Designing a nanobody against a RelE/ParE family toxin

How does a protein grip a surface that is both oily and charged? The target, a type II toxin-antitoxin system RelE/ParE family toxin from Spirosomataceae, offers a site where hydrophobic side chains lie among lysines. A binder must cover the former without stranding the latter away from water or a polar partner. No binder here has been made or assayed; all structures and binding effects are computed.

Target sequence: MGGRKIIVRQSVADSIAGIAWFIESKGLVKTAEKFSDSVYDFLEKLGQPLREYNVCRDPDRALLGYKCVVFKKKYTIVFIESTDELLICEFIPSKLIYW

Starting nanobody, numbered sequentially rather than by an antibody scheme: QVKLEESGGGLVQAGGSLRLSCAASGSIDDFFLIGWFRQAPGKEREFVADILTSDDDTYYADSVKGRFTIYRDNYKNTVYLQMNSLKPEDTAVYYCNALDLGKRASYWGQGTQVTVSS

Co-folded model of the target and the binder:
């Protein structure tokens, strides 16, 4: 495929699992599964060839060269790009990053 | 205080249709999802359908798939459950549910009775 490998930081995987568990605990088992799957599907697509990403708008993350993308309008995925990999560093509600 | 108010229940003949409404006191975009559950006498509450506020993605219980449609109208700040081809086994109290991920909270309406006669 010529794309880049996606490496997910453990803290991010734990966050996704925690959200999925909360949804499941409310009796929404399949919805929880679909949410978790959709996040990981989106992450895998970030490594596709010829994808370009913007530096985060948040000044602190921008200064450090972090990239940001929005997932489903409400979540921001923060990552570091290298030649062969994308390291997924954060998965958080967008309102916690933006002004 | 989050308030959910259901309406639209009633008595209907088998094969008929009803549309349930769930109105929220705050913006429905603030929730992760809005959903419907139902509880028949002597049975446990069961999932019916839900809709994600982020992209309107939906999911249905197998027992209602193809007959019920959940959708929302952001202008009216309301989620609807269109119930077609109703069967006596659909008779239950229907509850609206909203999930707020930021607060780790779940909210319920008071319920609306749906009765399907044969």
């Amino acid at each position: 495929m010529g794309g880049r490998k996606i490496i997910v930081r453990q803290s991010v995987a734990d966050s996704i699992a925690g959200i999925a568990w909360f949804i499941e605990s409310k009796g929404l088992v399949k919805t929880a599964e679909k949410f978790s799957d959709s996040v990981y599907d989106f992450l895998e697509k970030l490594g596709q060839p010829l994808r370009e990403y913007n530096v985060c708008r948040d000044p602190d993350r921008a200064l450090l060269g972090y990239k940001c993308v929005v997932f489903k309008k409400k979540y921001t995925i923060v990552f570091i790009e290298s030649t062969d990999e994308l390291l997924i560093c954060e998965f958080i509600p967008s309102k916690l990053i933006y002004w | 205080q989050v308030k959910l108010e259901e309406s639209g229940g009633g008595l209907v003949q088998a094969g008929g249709s009803l549309r349930l409404s769930c109105a929220a006191s705050g913006s429905i975009d603030d929730f992760f999802l809005i959903g419907w559950f139902r509880q028949a006498p002597g049975k446990e509450r069961e999932f019916v359908a839900d809709i994600l506020t982020s992209d309107d993605d939906t999911y249905y219980a197998d027992s209602v798939k193809g007959r019920f449609t959940i959708y929302r109208d952001n202008y009216k700040n309301t989620v609807y459950l269109q119930m077609n081809s109703l069967k006596p086994e659909d008779t239950a109290v229907y509850y609206c549910n909203a999930l707020d991920l930021g607060k780790r909270a779940s909210y319920w309406g008071q319920g609306t009775q749906v009765t399907v006669s044969s």

At the start, the binder's F32, L99, L101 and R104 cover the target's helical residues I19, F22, I23 and F35, while its L33, F37 and F47 gather around target L28. The binder's D50 hydrogen bonds to target T31, and its D55 and D57 form salt bridges with target K72 and K34. Each candidate is built from the running best and compared with it.

What happens when CDR2 and its flank receive D50Q, D55T and Y59L? Predicted affinity decreases sharply. No reliable pose emerges, so only the old contacts can guide us. The substitutions alter the partners of target T31, K72 and K30 together, and removing acids beside so many lysines may be costly.

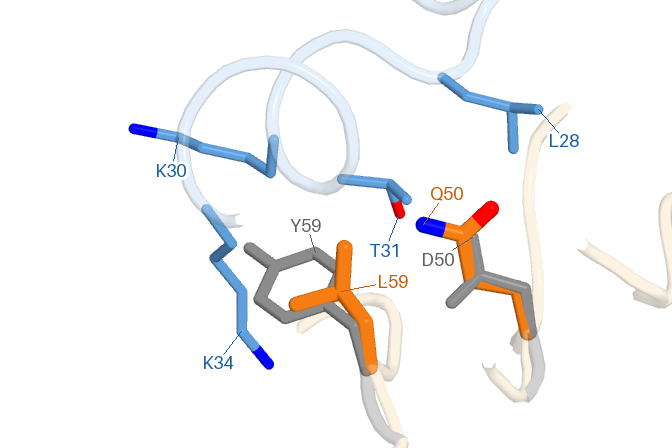
D50Q and Y59L laid onto the earlier pose near target L28, K30, T31 and K34, with old side chains gray, new ones orange and target residues blue. In every panel, a dashed line is a polar contact in that particular model; the text follows the consensus of the predictions, so the two can differ.

How about L33F in CDR1, with L99I and D100N in CDR3? This candidate is expected to be a much weaker binder, and its placement is uncertain. Both leucines lay against target L28, with L99 also reaching I23 and K26, whereas binder D100 only grazed target F22. Added bulk or altered branching may spoil that fit.

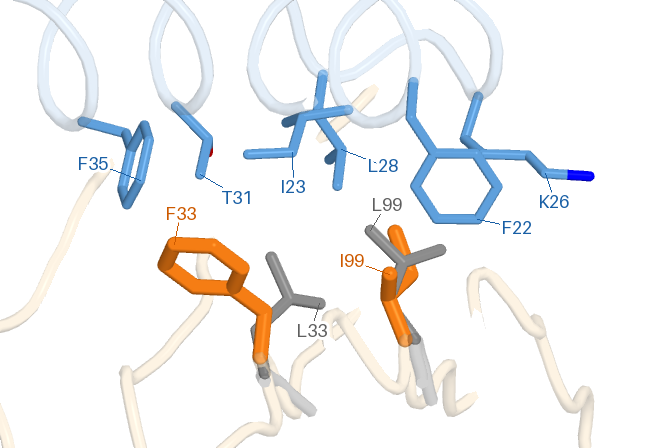
L99I and L33F beside target F22, I23, K26 and L28.

Suppose L33F comes with D50N and S54L in CDR2? The combination is predicted to be very damaging, with no dependable pose. Asparagine keeps roughly the shape of the aspartate at target T31 but lacks its charge, and leucine replaces a small polar neighbor of target K72. The blame cannot be apportioned.

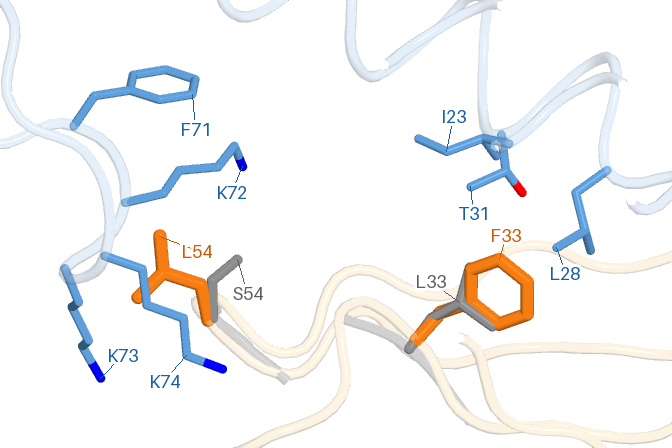
S54L and L33F laid onto the earlier pose near target L28, T31 and K72.

What do D29Y, D50L and D57N do across CDR1 and CDR2? They are computed to be strongly unfavorable, and the complex cannot be modelled with confidence. Binder D29 bonded to target K74 through backbone, but the other aspartates paired with target T31 and K34. Leucine's side chain cannot hydrogen bond, and asparagine cannot form a salt bridge.

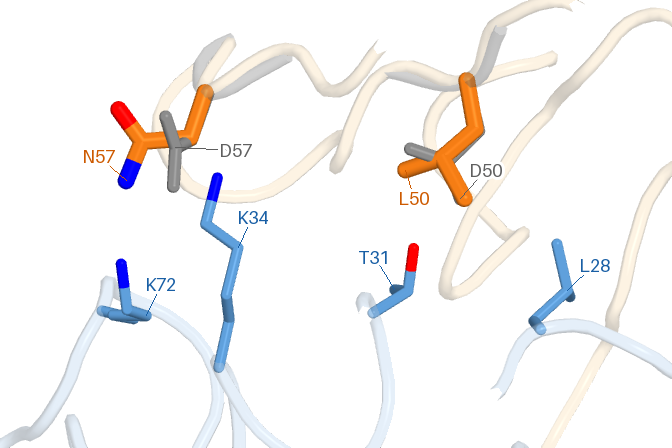
D50L and D57N laid onto the earlier pose near target T31 and K34.

Where do F32W in CDR1 and L52Y in CDR2 take us? Predicted affinity decreases. Phenylalanine rested on target I23 and F35, but tryptophan finds no stable contact, and the new tyrosine merely brushes target F35 and K72. CDR1 trades backbone bonds to target K74 for a salt bridge and packing, while binder L33 leaves target L28. The larger rings probably displace the loop.

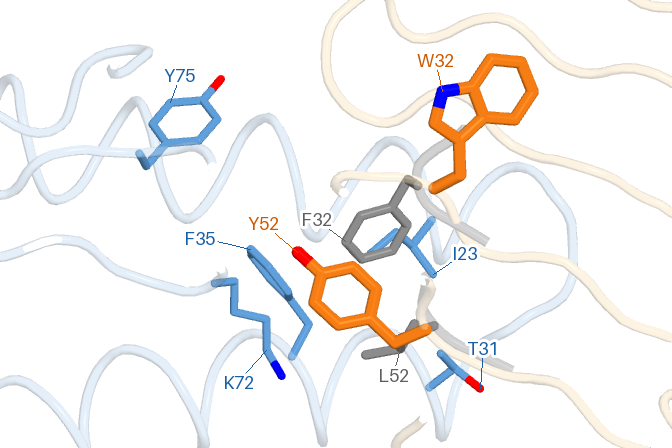
F32W and L52Y beside target I23, T31, F35 and K72.

What of D57Y in CDR2 with S106T in CDR3? A far weaker binder is expected, without a trustworthy pose. Tyrosine cannot reproduce the salt bridge to target K34, a plausible cause, though threonine also adds a branch where serine lay against target K26.

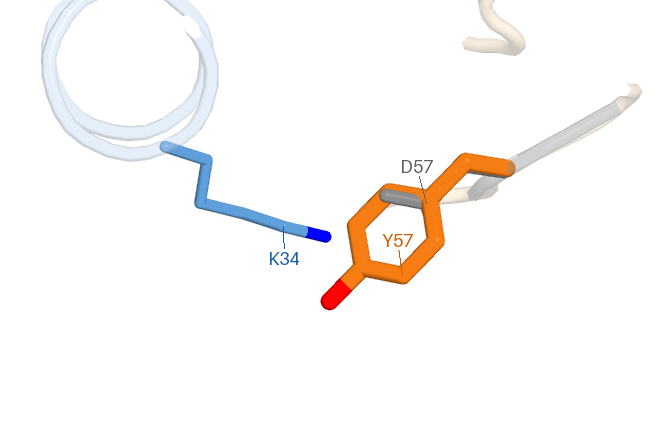
D57Y laid onto the earlier pose near target K34.

How does R104M in CDR3 fare? Predicted affinity increases, and this candidate becomes the running best. Both side chains lie on target F22; elsewhere, binder F37 gains target G27 and binder D50 loses some packing on target T31. Methionine likely suits this spot because it offers a flexible, nonpolar chain without bringing positive charge to a lysine-rich surface.

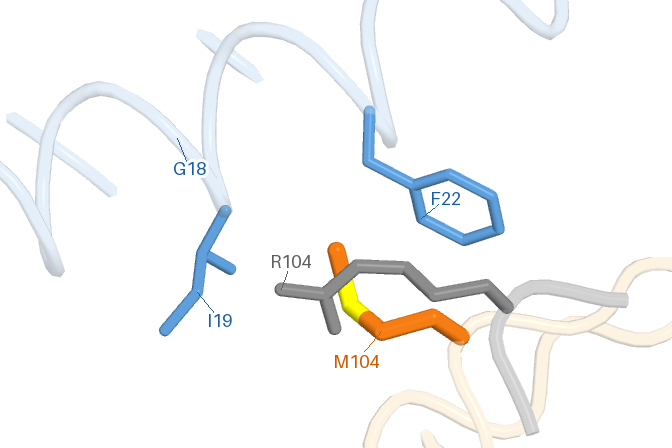
R104M beside target G18, I19 and F22.

What does G102P do in the same loop? It is predicted to be tolerated, with essentially no change, and is not kept. Glycine hardly reached target K95, whereas proline settles on target P93. However, binder F32 loses target I23, and a backbone bond to target K74 shifts from binder F31 to D30, so gains and losses may cancel.

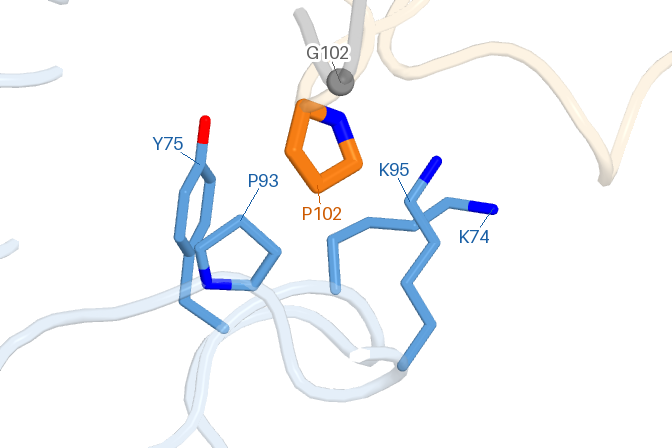
G102P beside target K74, Y75, P93 and K95.

And G102P together with F32Y in CDR1? The pair is predicted to be advantageous and joins the running best. Proline now meets target Y75 and P93, while tyrosine keeps target F35 and exchanges I23 for K72. Binder L101 gains target F35, and binder M104 gains target I19, although backbone bonds to target K73 and K74 are lost. Since proline alone was neutral, tyrosine seems to matter, by itself or in cooperation with it.

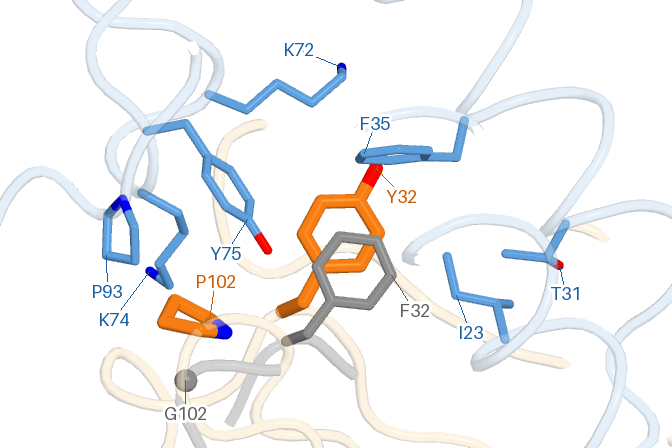
F32Y and G102P beside target F35, K72, Y75 and P93.

What follows from S54D in CDR2 with M104R in CDR3? The candidate is expected to be a weaker binder. Aspartate adds a salt bridge to target K72, and arginine covers target I19 and F22 as methionine did. The contacts alone do not explain the decline, but the earlier comparison at 104 points to the returning arginine.

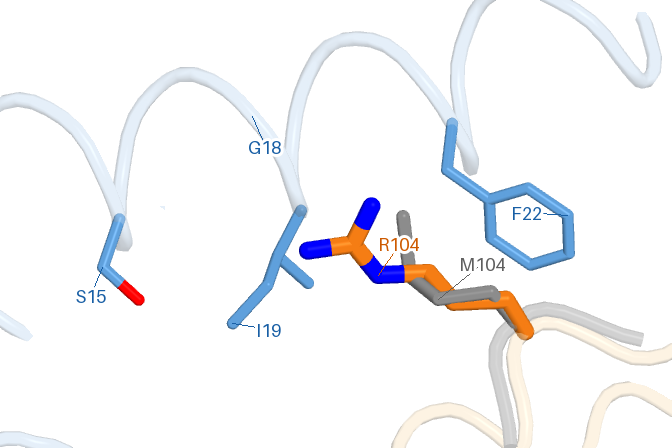
M104R beside target G18, I19 and F22.

How do L33I, D55E and L99E, one in each CDR, work out? They are computed to be unfavorable. Isoleucine extends from target L28 to I23 and T31, and E55 moves its salt bridge from target K72 to K34 while bonding to S38. E99 keeps target K26 but gives up I23 and L28. Placing a charge where leucine covered nonpolar surface is the likeliest cost.

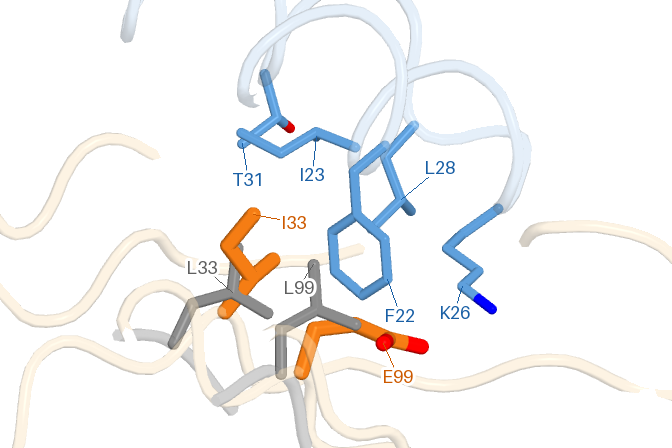
L99E and L33I beside target I23, K26, L28 and T31.

What if CDR3 takes P102W and M104Y? Predicted affinity falls. Tryptophan keeps target Y75 and P93 and spreads onto I19, F91 and I92; tyrosine retains I19 and F22. Binder Y32 loses target K72, but new bonds appear in CDR2. The broader contact does not account for this result; perhaps the loop misses proline's rigidity or methionine's flexibility.

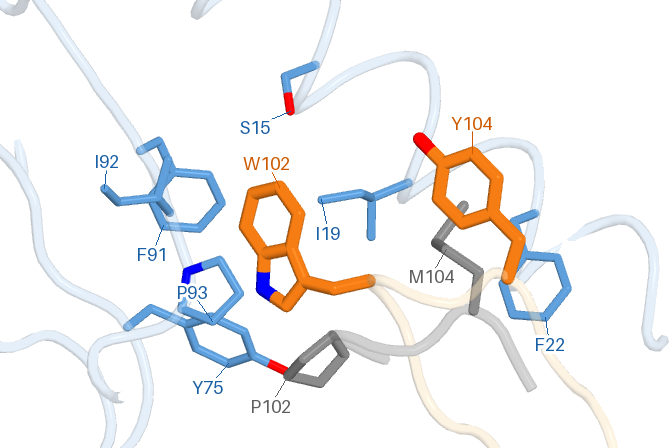
P102W and M104Y beside target I19, F22, Y75, F91 and P93.

What about L52N in CDR2 with M104F in CDR3? The pair is predicted to be damaging. Leucine only skimmed target K72, and asparagine has no lasting partner. Phenylalanine still covers target I19 and F22, but binder L101 loses target I19 and Y75, and binder L33 slides from target L28 to I23 and T31. A rigid ring at 104 may disturb its neighbors, though neither substitution is isolated.

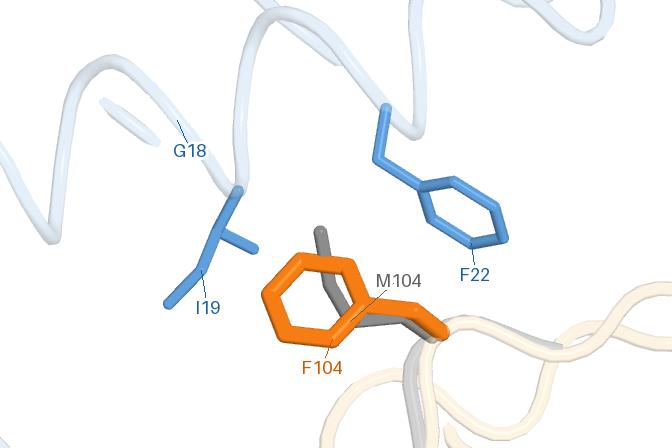
M104F beside target G18, I19 and F22.

How does CDR3 respond to L99K, A105F and S106K? Predicted affinity drops steeply, and no convincing pose remains. Both new lysines replace residues touching target K26, which suggests charge repulsion. The leucine's cover of target I23 and L28 is also at stake, and a bulky ring replaces an alanine at the fringe of target F22.

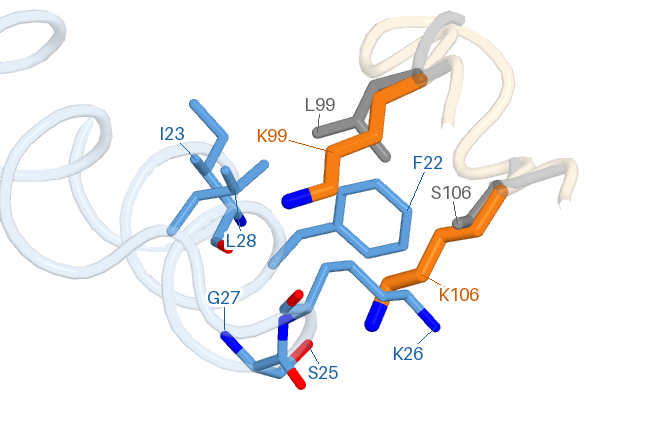
L99K and S106K laid onto the earlier pose near target I23, K26 and L28.

What does D50Y do by itself in CDR2? It is computed to be highly unfavorable. Tyrosine still hydrogen bonds to target T31 and adds packing on L28 and T31. Yet binder D57 loses its salt bridge to target K34, binder F37 loses target G27, and binder Y59 moves from target K30 to K34. The hydrogen bond is evidently not enough: aspartate's small size, its charge or both seem to matter.

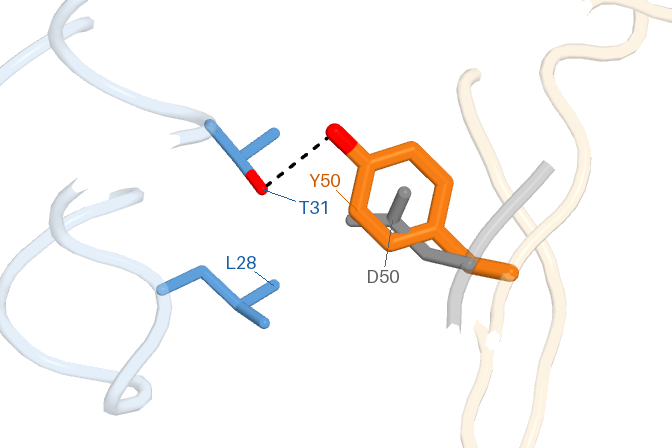
D50Y beside target L28 and T31.

What comes of I28L and L33V in CDR1 with S54D in CDR2? This candidate is expected to be a stronger binder and becomes the running best. Binder position 28 makes no persistent contact either way. Valine keeps target L28 and adds T31, and binder D54 takes over the salt bridge to target K72 from D55. Binder Y32 gains target I23 and T31, and binder L52 also gains T31. A smaller residue at 33 may let the loops settle closer, but the credit belongs to the set.

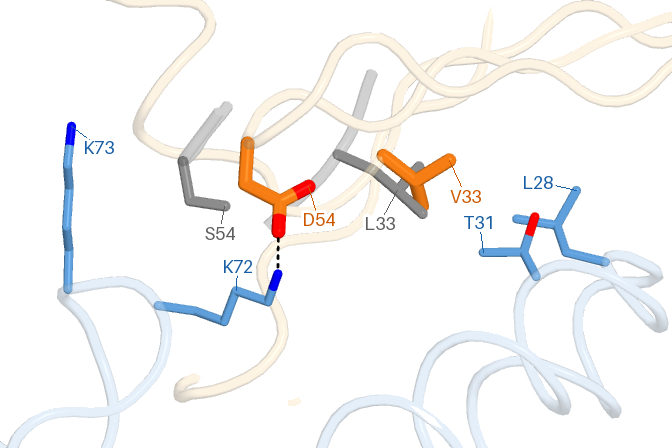
L33V and S54D beside target L28, T31 and K72.

What is the effect of L99Y, L101W and S106Q in CDR3? Predicted affinity decreases greatly, and the pose becomes unreliable. Between them, the leucines covered target I19, F22, I23, K26, L28, F35 and Y75, while serine touched K26. Enlarging all of these side chains probably overfills a close fit.

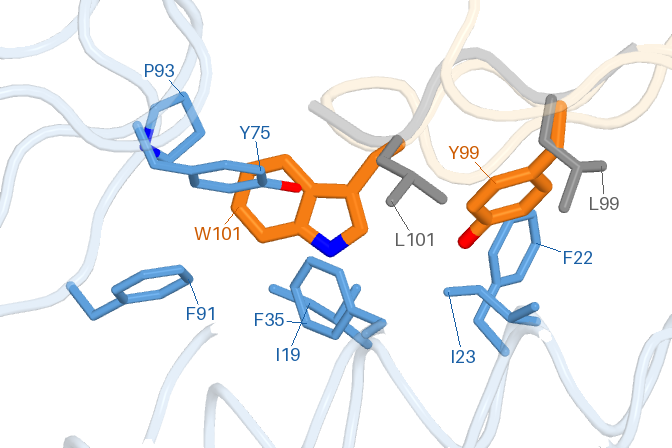
L101W and L99Y laid onto the earlier pose near target I19, F22, I23, F35 and Y75.

The best design overall therefore carries I28L, F32Y, L33V, S54D, G102P and R104M. It has a confidently modelled interface and is expected to be a much stronger binder than the start.

Final sequence: QVKLEESGGGLVQAGGSLRLSCAASGSLDDFYVIGWFRQAPGKEREFVADILTDDDDTYYADSVKGRFTIYRDNYKNTVYLQMNSLKPEDTAVYYCNALDLPKMASYWGQGTQVTVSS

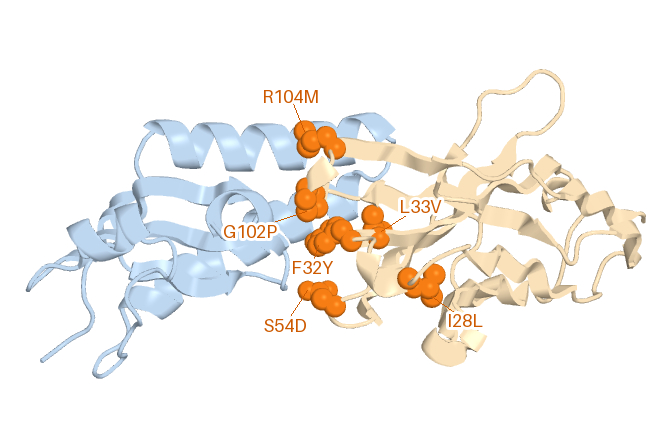
The whole final complex, with the target pale blue, the binder pale orange and side chains that differ from the start as orange spheres.

So what does this target want? Over its I19, F22, I23 and F35, the predictions favor leucines at binder 99 and 101, methionine at 104 and tyrosine at 32, accompanied by proline at 102 against target Y75 and P93. Around target L28 and T31, they favor a compact aliphatic residue at binder 33 and aspartate at 50, alongside framework F37 and F47. Target lysines are met by acids: binder D54 for K72, and binder D55 and D57 for K34.

The predictions discourage arginine at 104, tyrosine at 50, charge at 99, loss of the CDR2 acids and bulkier rings in the hydrophobic core. Most of these lessons come from combined substitutions, and only the first two rest on single ones. Across the site, they favor side chains that fit without displacing their neighbors, even over ones that touch more of the target.